A minibinder for a DUF488 domain-containing protein

The target is a DUF488 domain-containing protein from a Thermoprotei archaeon.

Target sequence: MYKIIYTLGYGGRTIEEFLSIIRSFSITIVIDVRRFPRSKIPYFNKVYLEKILMHKGIQYYWLGDFLGGYRGGYRKYMLSKEYELGIAILEKILQRTLYSGENAVIICLEKNPKGCHRRFIAETMENKGYPVIHIIEKSKVIKHRELMESAGGGI

Starting binder sequence: DEEETEEAETAIVEAAKFLLRVPDDDSGPSDEIEFFRKEAVELANNSSSESVRRLLRLALKALAIIQ

Here is the predicted structure of the unmutated complex.
């Protein structure tokens, strides 16, 4: 049995909107895959975001050293030992939530998953059997397999 | 040489992946994780291969993240 993995982009959101979305999906684990976990909006900088989440009882993991973008071609980077380690860490974190009502979310900047390297992480996890759901709004999600079907087209 | 480097890199990754799979039902890290940690620090400080050193440090970080 494989736990559902969520993804979420914080772009264009206040911290209150971000937290409200996280709460509505029963997320207690945030996995930050930004290579450089910084933002012009202070509460999305790693230092502040981690503290905000901790005060809300939400665990924070930064995996940017393994799964971050800016690799000169992410599809090629997915073949690296660093990426392989990052996926192993991600699976370990997910195993800890297997028998609870708790959920994990992978975060990056872009609201649209097509514009973010997280779509490739989602591809890896779907291939391993984990359903991935991209959150756009509280009431709007896209299943990764539907995103892939749309991109692949028909026959 | 490249072949020895790739073999070392593969061994590092496989050891780290194995240790990541150790169940959380014990208090504190296992003896195997602590042994790997000590060996990896020495190897990272003494290896002539930049890619091996970097990967050892990343493997150590991976194990630290999940503690």
């Amino acid at each position: 049995m494989y736990k559902i993995i969520y993804t979420l982009g914080y772009g264009g959101r206040t911290i209150e909107e971000f937290l409200s979305i996280i709460r509505s999906f029963s997320i207690t684990i945030v996995i930050d895959v930004r290579r450089f976990p910084r933002s012009k909006i202070p509460y999305f900088n790693k230092v502040y975001l981690e503290k905000i989440l901790m005060h809300k009882g939400i665990q924070y993991y930064w995996l940017g050293d393994f799964l971050g973008g800016y690799r000169g071609g992410y599809r090629k980077y997915m073949l690296s030992k660093e990426y392989e380690l990052g996926i192993a860490i991600l699976e370990k974190i997910l195993q800890r939530t297997l028998y609870s009502g708790e959920n994990a979310v992978i975060i990056c900047l872009e609201k649209n998953p097509k514009g973010c390297h997280r779509r490739f992480i989602a591809e890896t996890m779907e291939n391993k059997g984990y359903p991935v759901i991209h959150i756009i709004e509280k009431s709007k999600v896209i299943k990764h397999r539907e995103l892939m079907e749309s991109a692949g087209g028909g026959i | 040489d490249e072949e020895e480097t790739e073999e070392a890199e593969t061994a590092i990754v496989e050891a780290a992946k194995f240790l990541l799979r150790v169940p959380d039902d014990d208090s504190g890290p296992s003896d195997e994780i602590e042994f790997f940690r000590k060996e990896a620090v020495e190897l990272a400080n003494n290896s002539s291969s930049e890619s091996v050193r970097r990967l050892l440090r990343l493997a150590l970080k991976a194990l630290a993240i999940i503690q």

All structures and binding effects here are computed predictions, which only experiments could confirm.

We begin with Arg54Ile, Leu58Glu and Ile65Val, in the binder's third helix. Arg54 forms a salt bridge with the target's Glu82, Leu58 rests against its Phe66 and Glu82, and Ile65 against its Tyr61, Leu63 and Ile89. By the score, the variant is far inferior to the template, meaning the best design so far, here the starting one. No reliable binding arrangement emerges. Putting an acid beside Glu82 while removing its positive partner could be costly, as could shrinking Ile65.

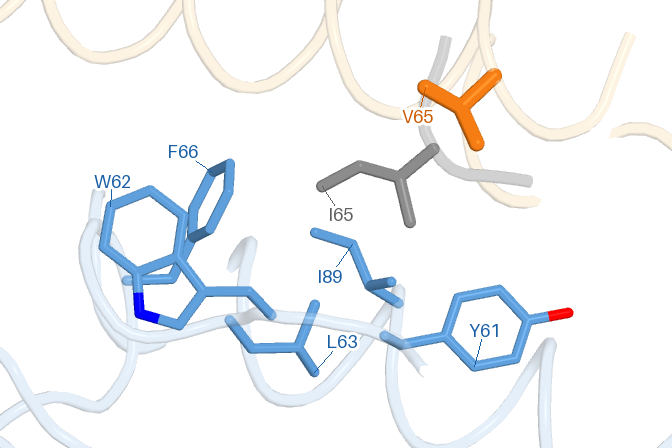
Ile65Val, overlaid on the template's pose, with the old side chain gray, the new one orange and the target's Tyr61, Trp62, Leu63, Phe66 and Ile89 blue. Dashes in these pictures mark polar contacts in a single prediction; the discussion ignores those that don't recur across predictions.

Next come Asp24Leu, Leu58Ala and Ala62Lys. Asp24, in a binder loop, pairs with the target's Lys92 and Arg96, while Leu58 and Ala62 both meet its Phe66, and Ala62 also its Ile89. This design is far inferior, and its placement is uncertain. Leucine cannot form salt bridges, alanine covers less surface, and lysine brings charge to a nonpolar patch, so any of them may be responsible.

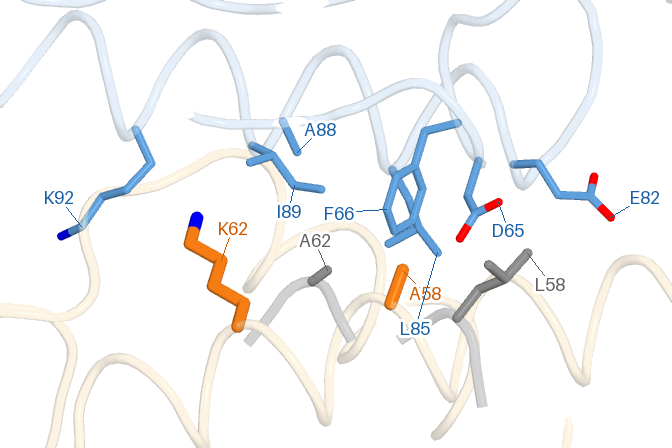
Leu58Ala and Ala62Lys, overlaid on the template's pose, near the target's Phe66, Glu82 and Ile89.

Now consider Thr10Lys, Asp25Thr and Ile66Val. Thr10 grazes the target's Lys81, Asp25 has no lasting contact, and Ile66 leans on the target's Lys92, with a backbone hydrogen bond to its Arg96. The score is about level, so the template stays. Lys10 remains peripheral, Thr25 stays clear, and Val66 keeps both interactions, suggesting that a slightly smaller branched residue suffices there.

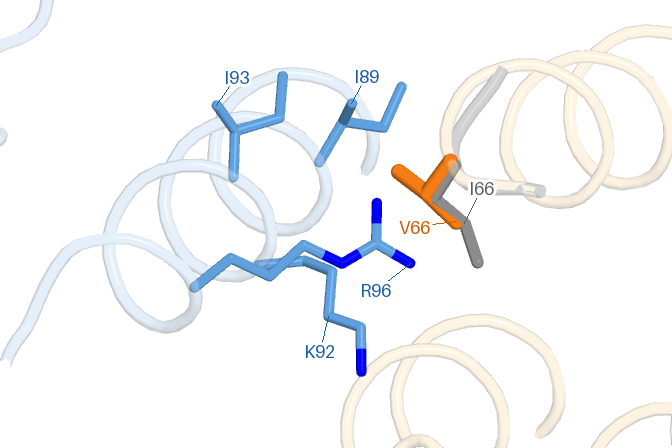
Ile66Val with the target's Ile89, Lys92, Ile93 and Arg96.

The following step combines Thr10Glu, Leu55Tyr and Ile66Asp. Thr10 and Leu55 lie by the target's Lys81, and Ile66 against its Lys92. The result is inferior by a wide margin, with no dependable model of the complex. Tyrosine may crowd position 55, or aspartate may be a poor substitute for nonpolar packing, even with positive charges nearby.

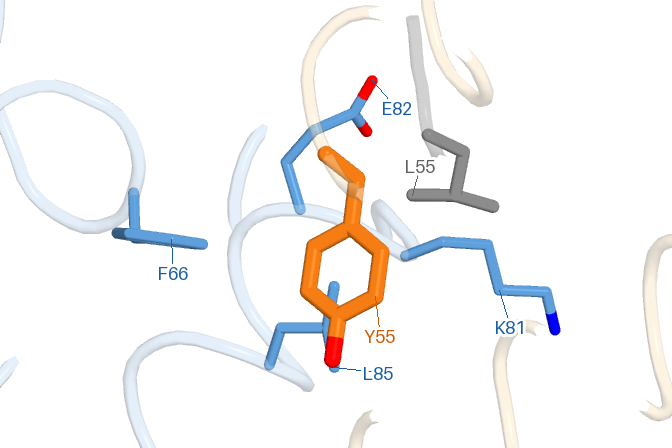
Leu55Tyr, overlaid on the template's pose, near the target's Phe66, Lys81, Glu82 and Leu85.

We turn to the binder's first helix with Lys17Trp, Leu20Ile and Val22Trp. Lys17 packs and forms a salt bridge with the target's Glu84. Leu20 covers the target's Ala88 and Ile89 and, like Val22, makes a backbone hydrogen bond to its Lys92. The score is essentially unchanged, and the template stands. Trp17 keeps the packing without the salt bridge, positions 20 and 22 keep their contacts, and the binder's Arg21 now pairs with the target's Glu91. Gains and losses may cancel.

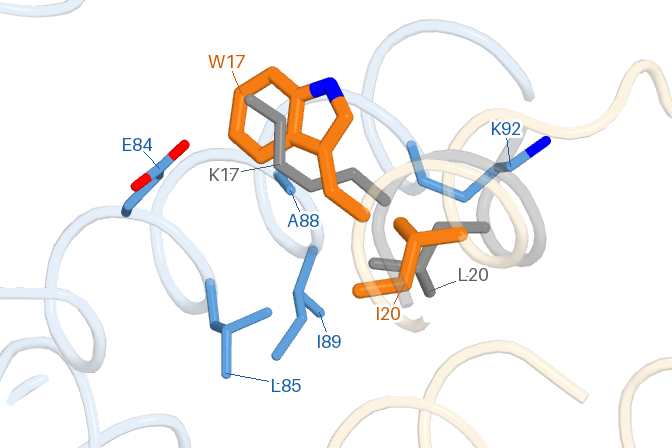
Leu20Ile and Lys17Trp with the target's Glu84, Ala88, Ile89 and Lys92.

Take Asp24Glu, Arg54Asn and Ala59His. Asp24 bridges to the target's Lys92 and Arg96, Arg54 to its Glu82, and Ala59 just reaches its Leu85. The score rates this far inferior, and the binder finds no convincing position. Glutamate preserves the charge at 24 but alters its reach, asparagine removes a charge, and histidine may be too bulky.

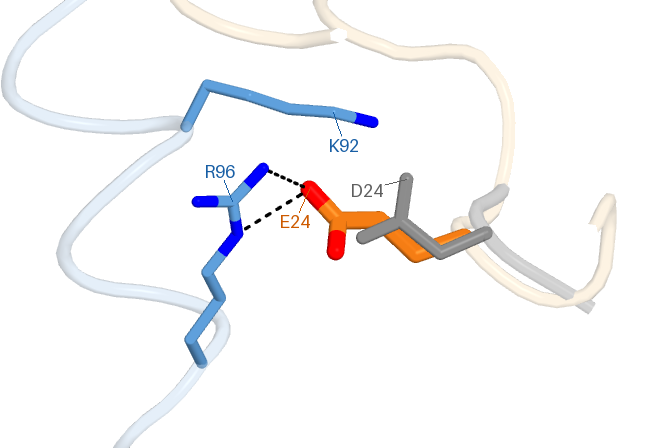
Asp24Glu with the target's Lys92 and Arg96.

Then we have Leu20Ile, Val22Asn and Pro23Val, where the first helix runs into a loop. Leu20 sits on the target's Ala88 and Ile89, both it and Val22 hydrogen-bond to the target's Lys92 through backbone, and Pro23 only brushes that lysine. This design is superior by the score, and all three changes enter the template. Ile20 now packs against Ala88 and Lys92, Val23 against Lys92, and Asn22 disengages. The binder's Arg21 takes up a backbone hydrogen bond to Lys92, and its Ile66 gains the target's Ile89. A snugger fit around the lysine's hydrocarbon stem is a plausible reason, though no single change can be credited.

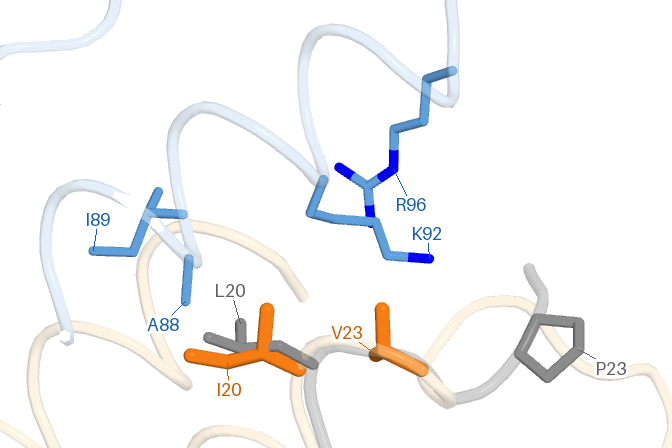
Leu20Ile and Pro23Val with the target's Ala88, Ile89, Lys92 and Arg96.

On that template come Lys17Glu, Arg54Tyr and Leu58Tyr. Lys17 and Arg54 pair with the target's Glu84 and Glu82, and Leu58 contacts its Phe66 and Glu82. The variant proves inferior. Tyr58 keeps those contacts and adds packing and a hydrogen bond to the backbone of the target's Asp65. But Tyr54 merely rests on Glu82, and Glu17 faces Glu84 with like charge. Repulsion and lost salt bridges probably outweigh the additions.

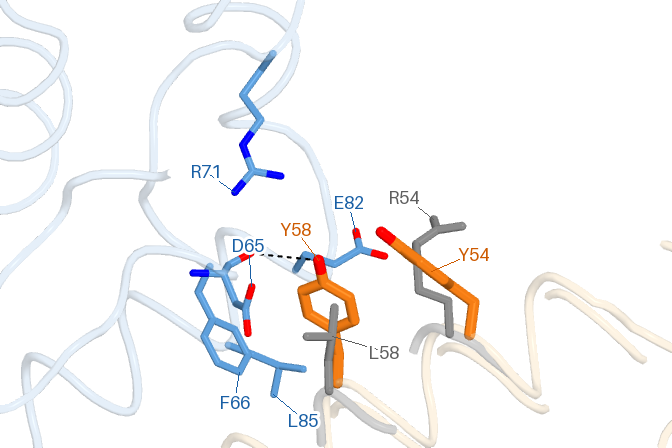
Leu58Tyr and Arg54Tyr with the target's Asp65, Phe66 and Glu82.

Next are Glu14Asp, Arg54Lys and Leu58Phe. Glu14 lies near the target's similarly charged Glu84, Arg54 pairs with its Glu82, and Leu58 meets Glu82 and Phe66. The score barely moves, and nothing is adopted. Asp14 still faces like charge, Lys54 hardly reaches Glu82, and Phe58 extends its packing to the target's Asp65. Position 58 evidently has room for a ring, and the salt bridge at 54 seems dispensable in this combination.

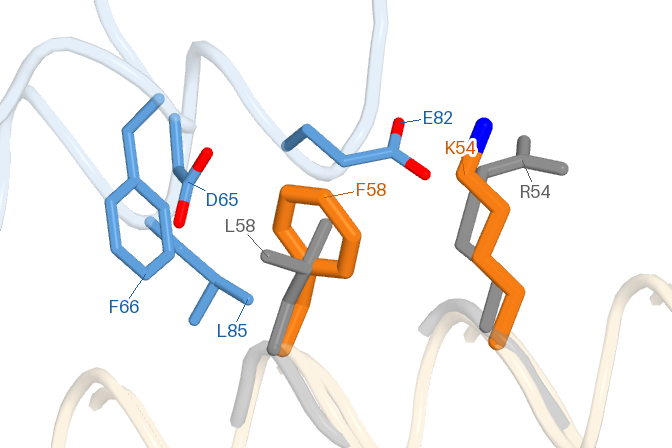
Leu58Phe and Arg54Lys with the target's Asp65, Phe66 and Glu82.

Consider Glu9Trp, Leu58Val and Ala59Phe. Glu9 and Ala59 lightly touch the target's Lys81 and Leu85, respectively, while Leu58 lies on its Phe66 and Glu82. By the score this is far inferior, and no trustworthy complex appears. Valine may be too short at 58, and a light touch by Ala59 need not mean there is space for a ring.

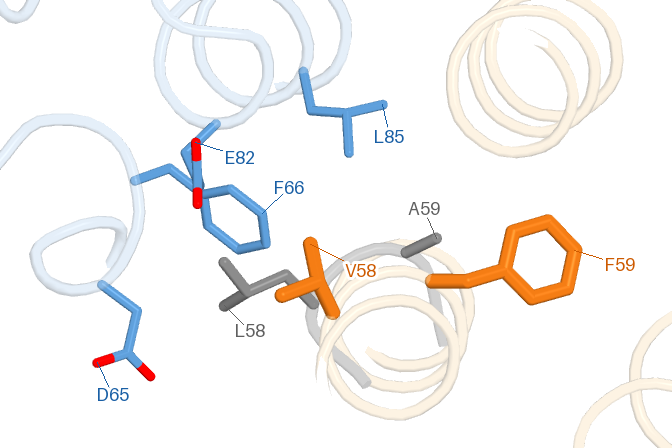
Leu58Val and Ala59Phe with the target's Phe66, Glu82 and Leu85.

We move to Val13Ile, Ile65Ala and Ile66Ala. Val13 contacts the target's Lys81, Glu84 and Leu85, Ile65 its Tyr61, Leu63 and Ile89, and Ile66 its Ile89, Lys92 and Arg96. The outcome is greatly inferior. Ile13 loses Glu84, Ala65 only skims the target, and Ala66 retains just the backbone hydrogen bond to Arg96. The likeliest cause is the nonpolar packing stripped from the end of the third helix.

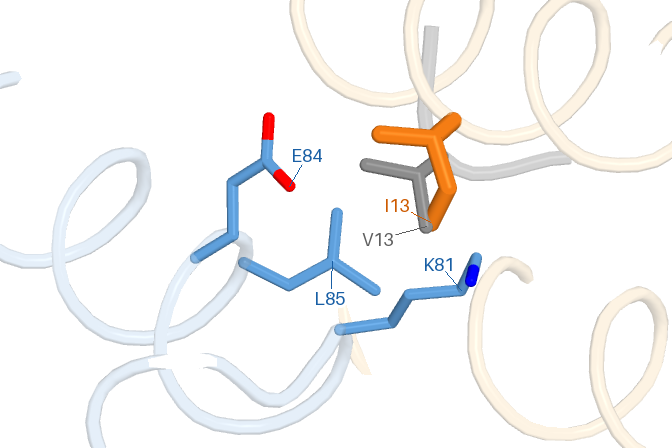
Val13Ile with the target's Lys81, Glu84 and Leu85.

Another step brings Val13Glu, Glu14Lys and Lys61Tyr. Val13 lies against the target's Lys81, Glu84 and Leu85, Glu14 is near that same Glu84, and Lys61 pairs with the target's Asp65 while touching its Phe66. This is far inferior too, with the binding geometry unresolved. Lys14 could relieve a repulsion, but Glu13 would put a new one in a packed position, and tyrosine may fit poorly at 61.

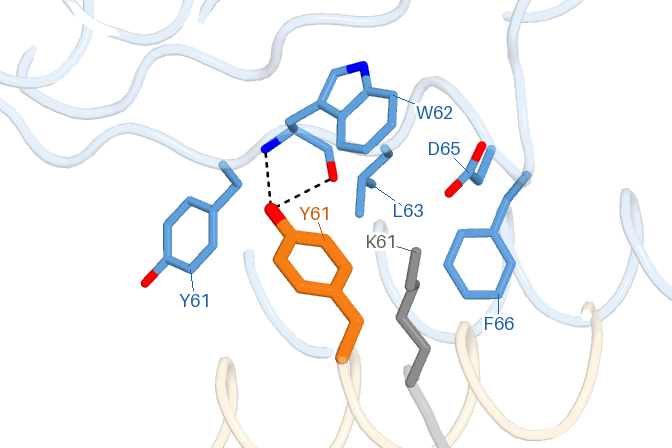
Lys61Tyr with the target's Trp62, Asp65 and Phe66.

Now come Ala8Ile, Ala44Tyr and Ile66Val. Neither alanine, in the first and second helices, has a persistent target contact, while Ile66 meets the target's Ile89, Lys92 and Arg96. The score finds this design superior, and it becomes the template. Val66 preserves the same contacts, and Ile8 and Tyr44 stay off the target. The contacts do not explain the gain, which might arise within the binder's own fold.

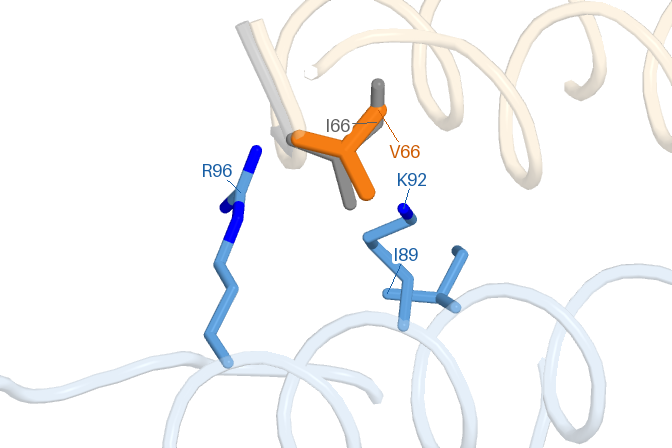
Ile66Val with the target's Ile89, Lys92 and Arg96.

From there we try Glu6Trp, Glu9Phe and Ile20Ser. In this template, Glu6 forms a salt bridge with the target's Lys81, Glu9 rests against that lysine, and Ile20 covers the target's Ala88, Ile89 and Lys92. The variant is far inferior and cannot be placed with confidence. Losing two acids near Lys81 may hurt, as may leaving a nonpolar patch to a small, polar serine.

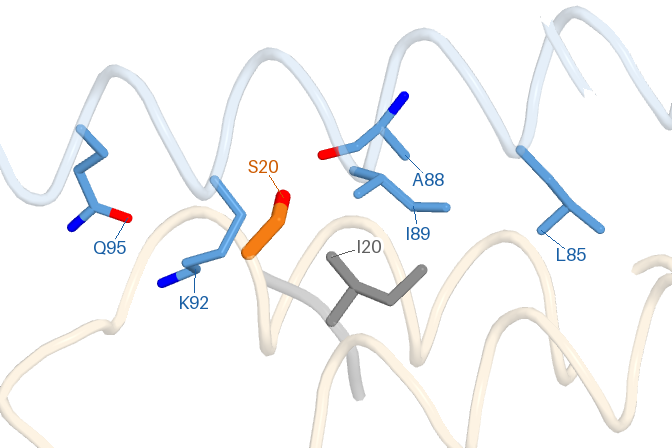
Ile20Ser, overlaid on the template's pose, near the target's Ala88, Ile89 and Lys92.

Next we have Thr5Asp, Ala11Ser and Lys61Ser. Of the old residues, only Lys61 steadily engages the target, at Asp65 and Phe66. The score is comparable, and the template is kept. Asp5 and Ser11 make no stable contact, while Ser61 loses the salt bridge and scarcely meets Phe66. That charge pair appears to contribute little, perhaps because water competes for it.

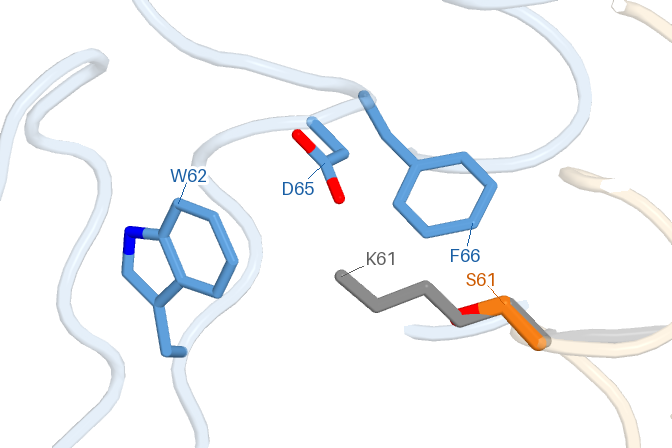
Lys61Ser with the target's Trp62, Asp65 and Phe66.

Take Arg21Ala, Asp25Thr and Ala64Asp. Arg21 makes a backbone hydrogen bond to the target's Lys92, and the other two have no regular partner there. The design is about even with the template, which remains. Ala21 keeps the bond, as expected when main-chain atoms supply it, and Thr25 and Asp64 stay out of the interface.

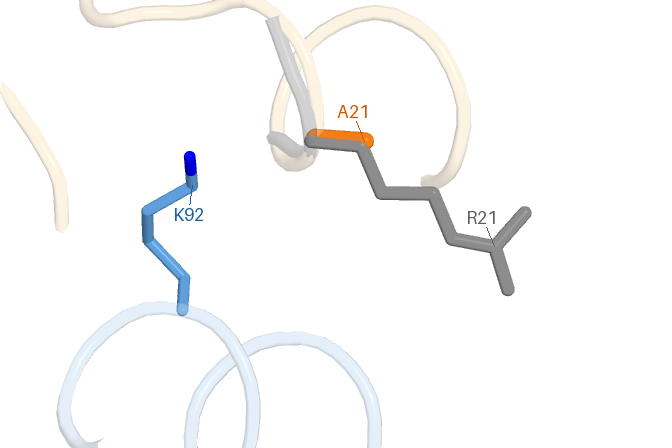
Arg21Ala with the target's Lys92.

Returning to the third helix, we have Leu55Phe, Leu58Val and Ile65Ala. Leu55 contacts the target's Lys81, Leu58 its Phe66 and Glu82, and Ile65 its Tyr61, Leu63 and Ile89. The score places this far inferior, with no credible bound structure. All three residues remain nonpolar, which suggests that size and shape matter as well.

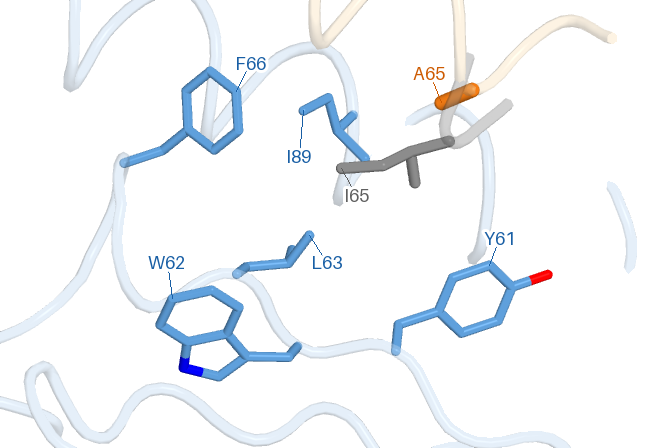
Ile65Ala, overlaid on the template's pose, near the target's Tyr61, Leu63, Phe66 and Ile89.

Then come Ser30Lys, Leu55Ile and Ala59Gly. Ser30, in the second helix, has no consistent target contact, Leu55 rests on the target's Lys81, and Ala59 grazes its Leu85. The score is much the same, and the template is retained. Lys30 stays clear, Ile55 shifts to the target's Glu82, and Gly59 still grazes Leu85. Positions 55 and 59 seem to tolerate changes that add no bulk.

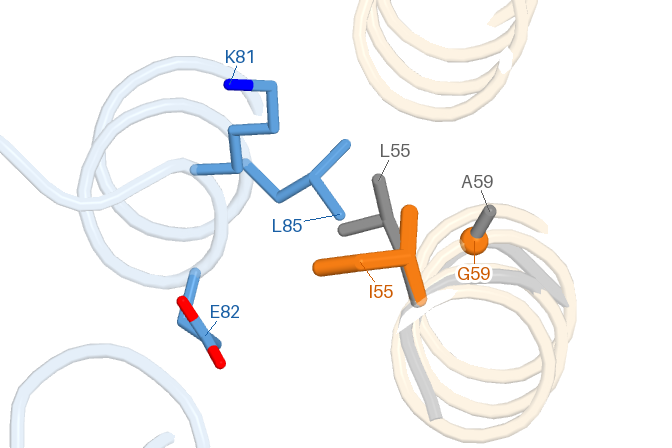
Leu55Ile and Ala59Gly with the target's Lys81, Glu82 and Leu85.

The best design overall carries Ala8Ile, Leu20Ile, Val22Asn, Pro23Val, Ala44Tyr and Ile66Val. It is superior to the start by the score, and its interface is predicted with confidence.

Final binder sequence: DEEETEEIETAIVEAAKFLIRNVDDDSGPSDEIEFFRKEAVELYNNSSSESVRRLLRLALKALAIVQ

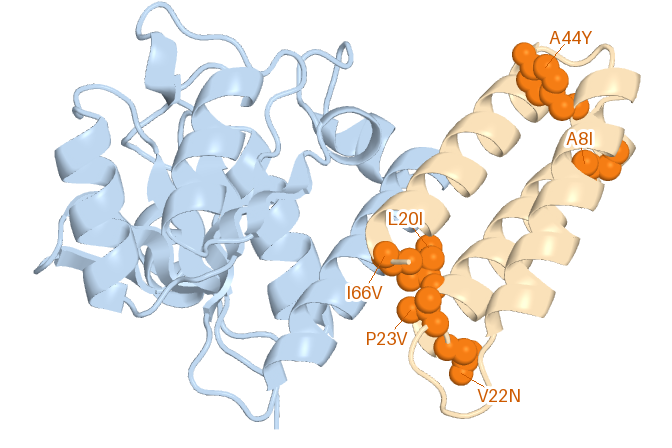
The final complex, with the target pale blue, the binder pale orange and side chains that differ from the start as orange spheres.

So what does this target want? Since changes always came in groups, the lessons for individual positions are inferences. The predictions favor nonpolar cover over the target's Tyr61, Leu63, Phe66 and Ile89, supplied by the binder's third helix: leucine or phenylalanine at 58, alanine at 62, isoleucine at 65, and valine or isoleucine at 66. From the first helix and loop they favor Val13 against the target's Lys81 and Glu84, with Ile20 and Val23 around its Lys92.

Among the binder's charges, they favor keeping Asp24 by the target's Lys92 and Arg96, and acids at 6 and 9 by its Lys81. The salt bridges from the binder's Lys17, Arg54 and Lys61 look more negotiable, since each was lost once without a net penalty.

They disfavor shrinking binder positions 58 or 65, adding rings at 55 or 59, placing acids at 13, 17 or 58 beside the target's glutamates, and putting polar or charged side chains at the packed positions 20, 62 and 66.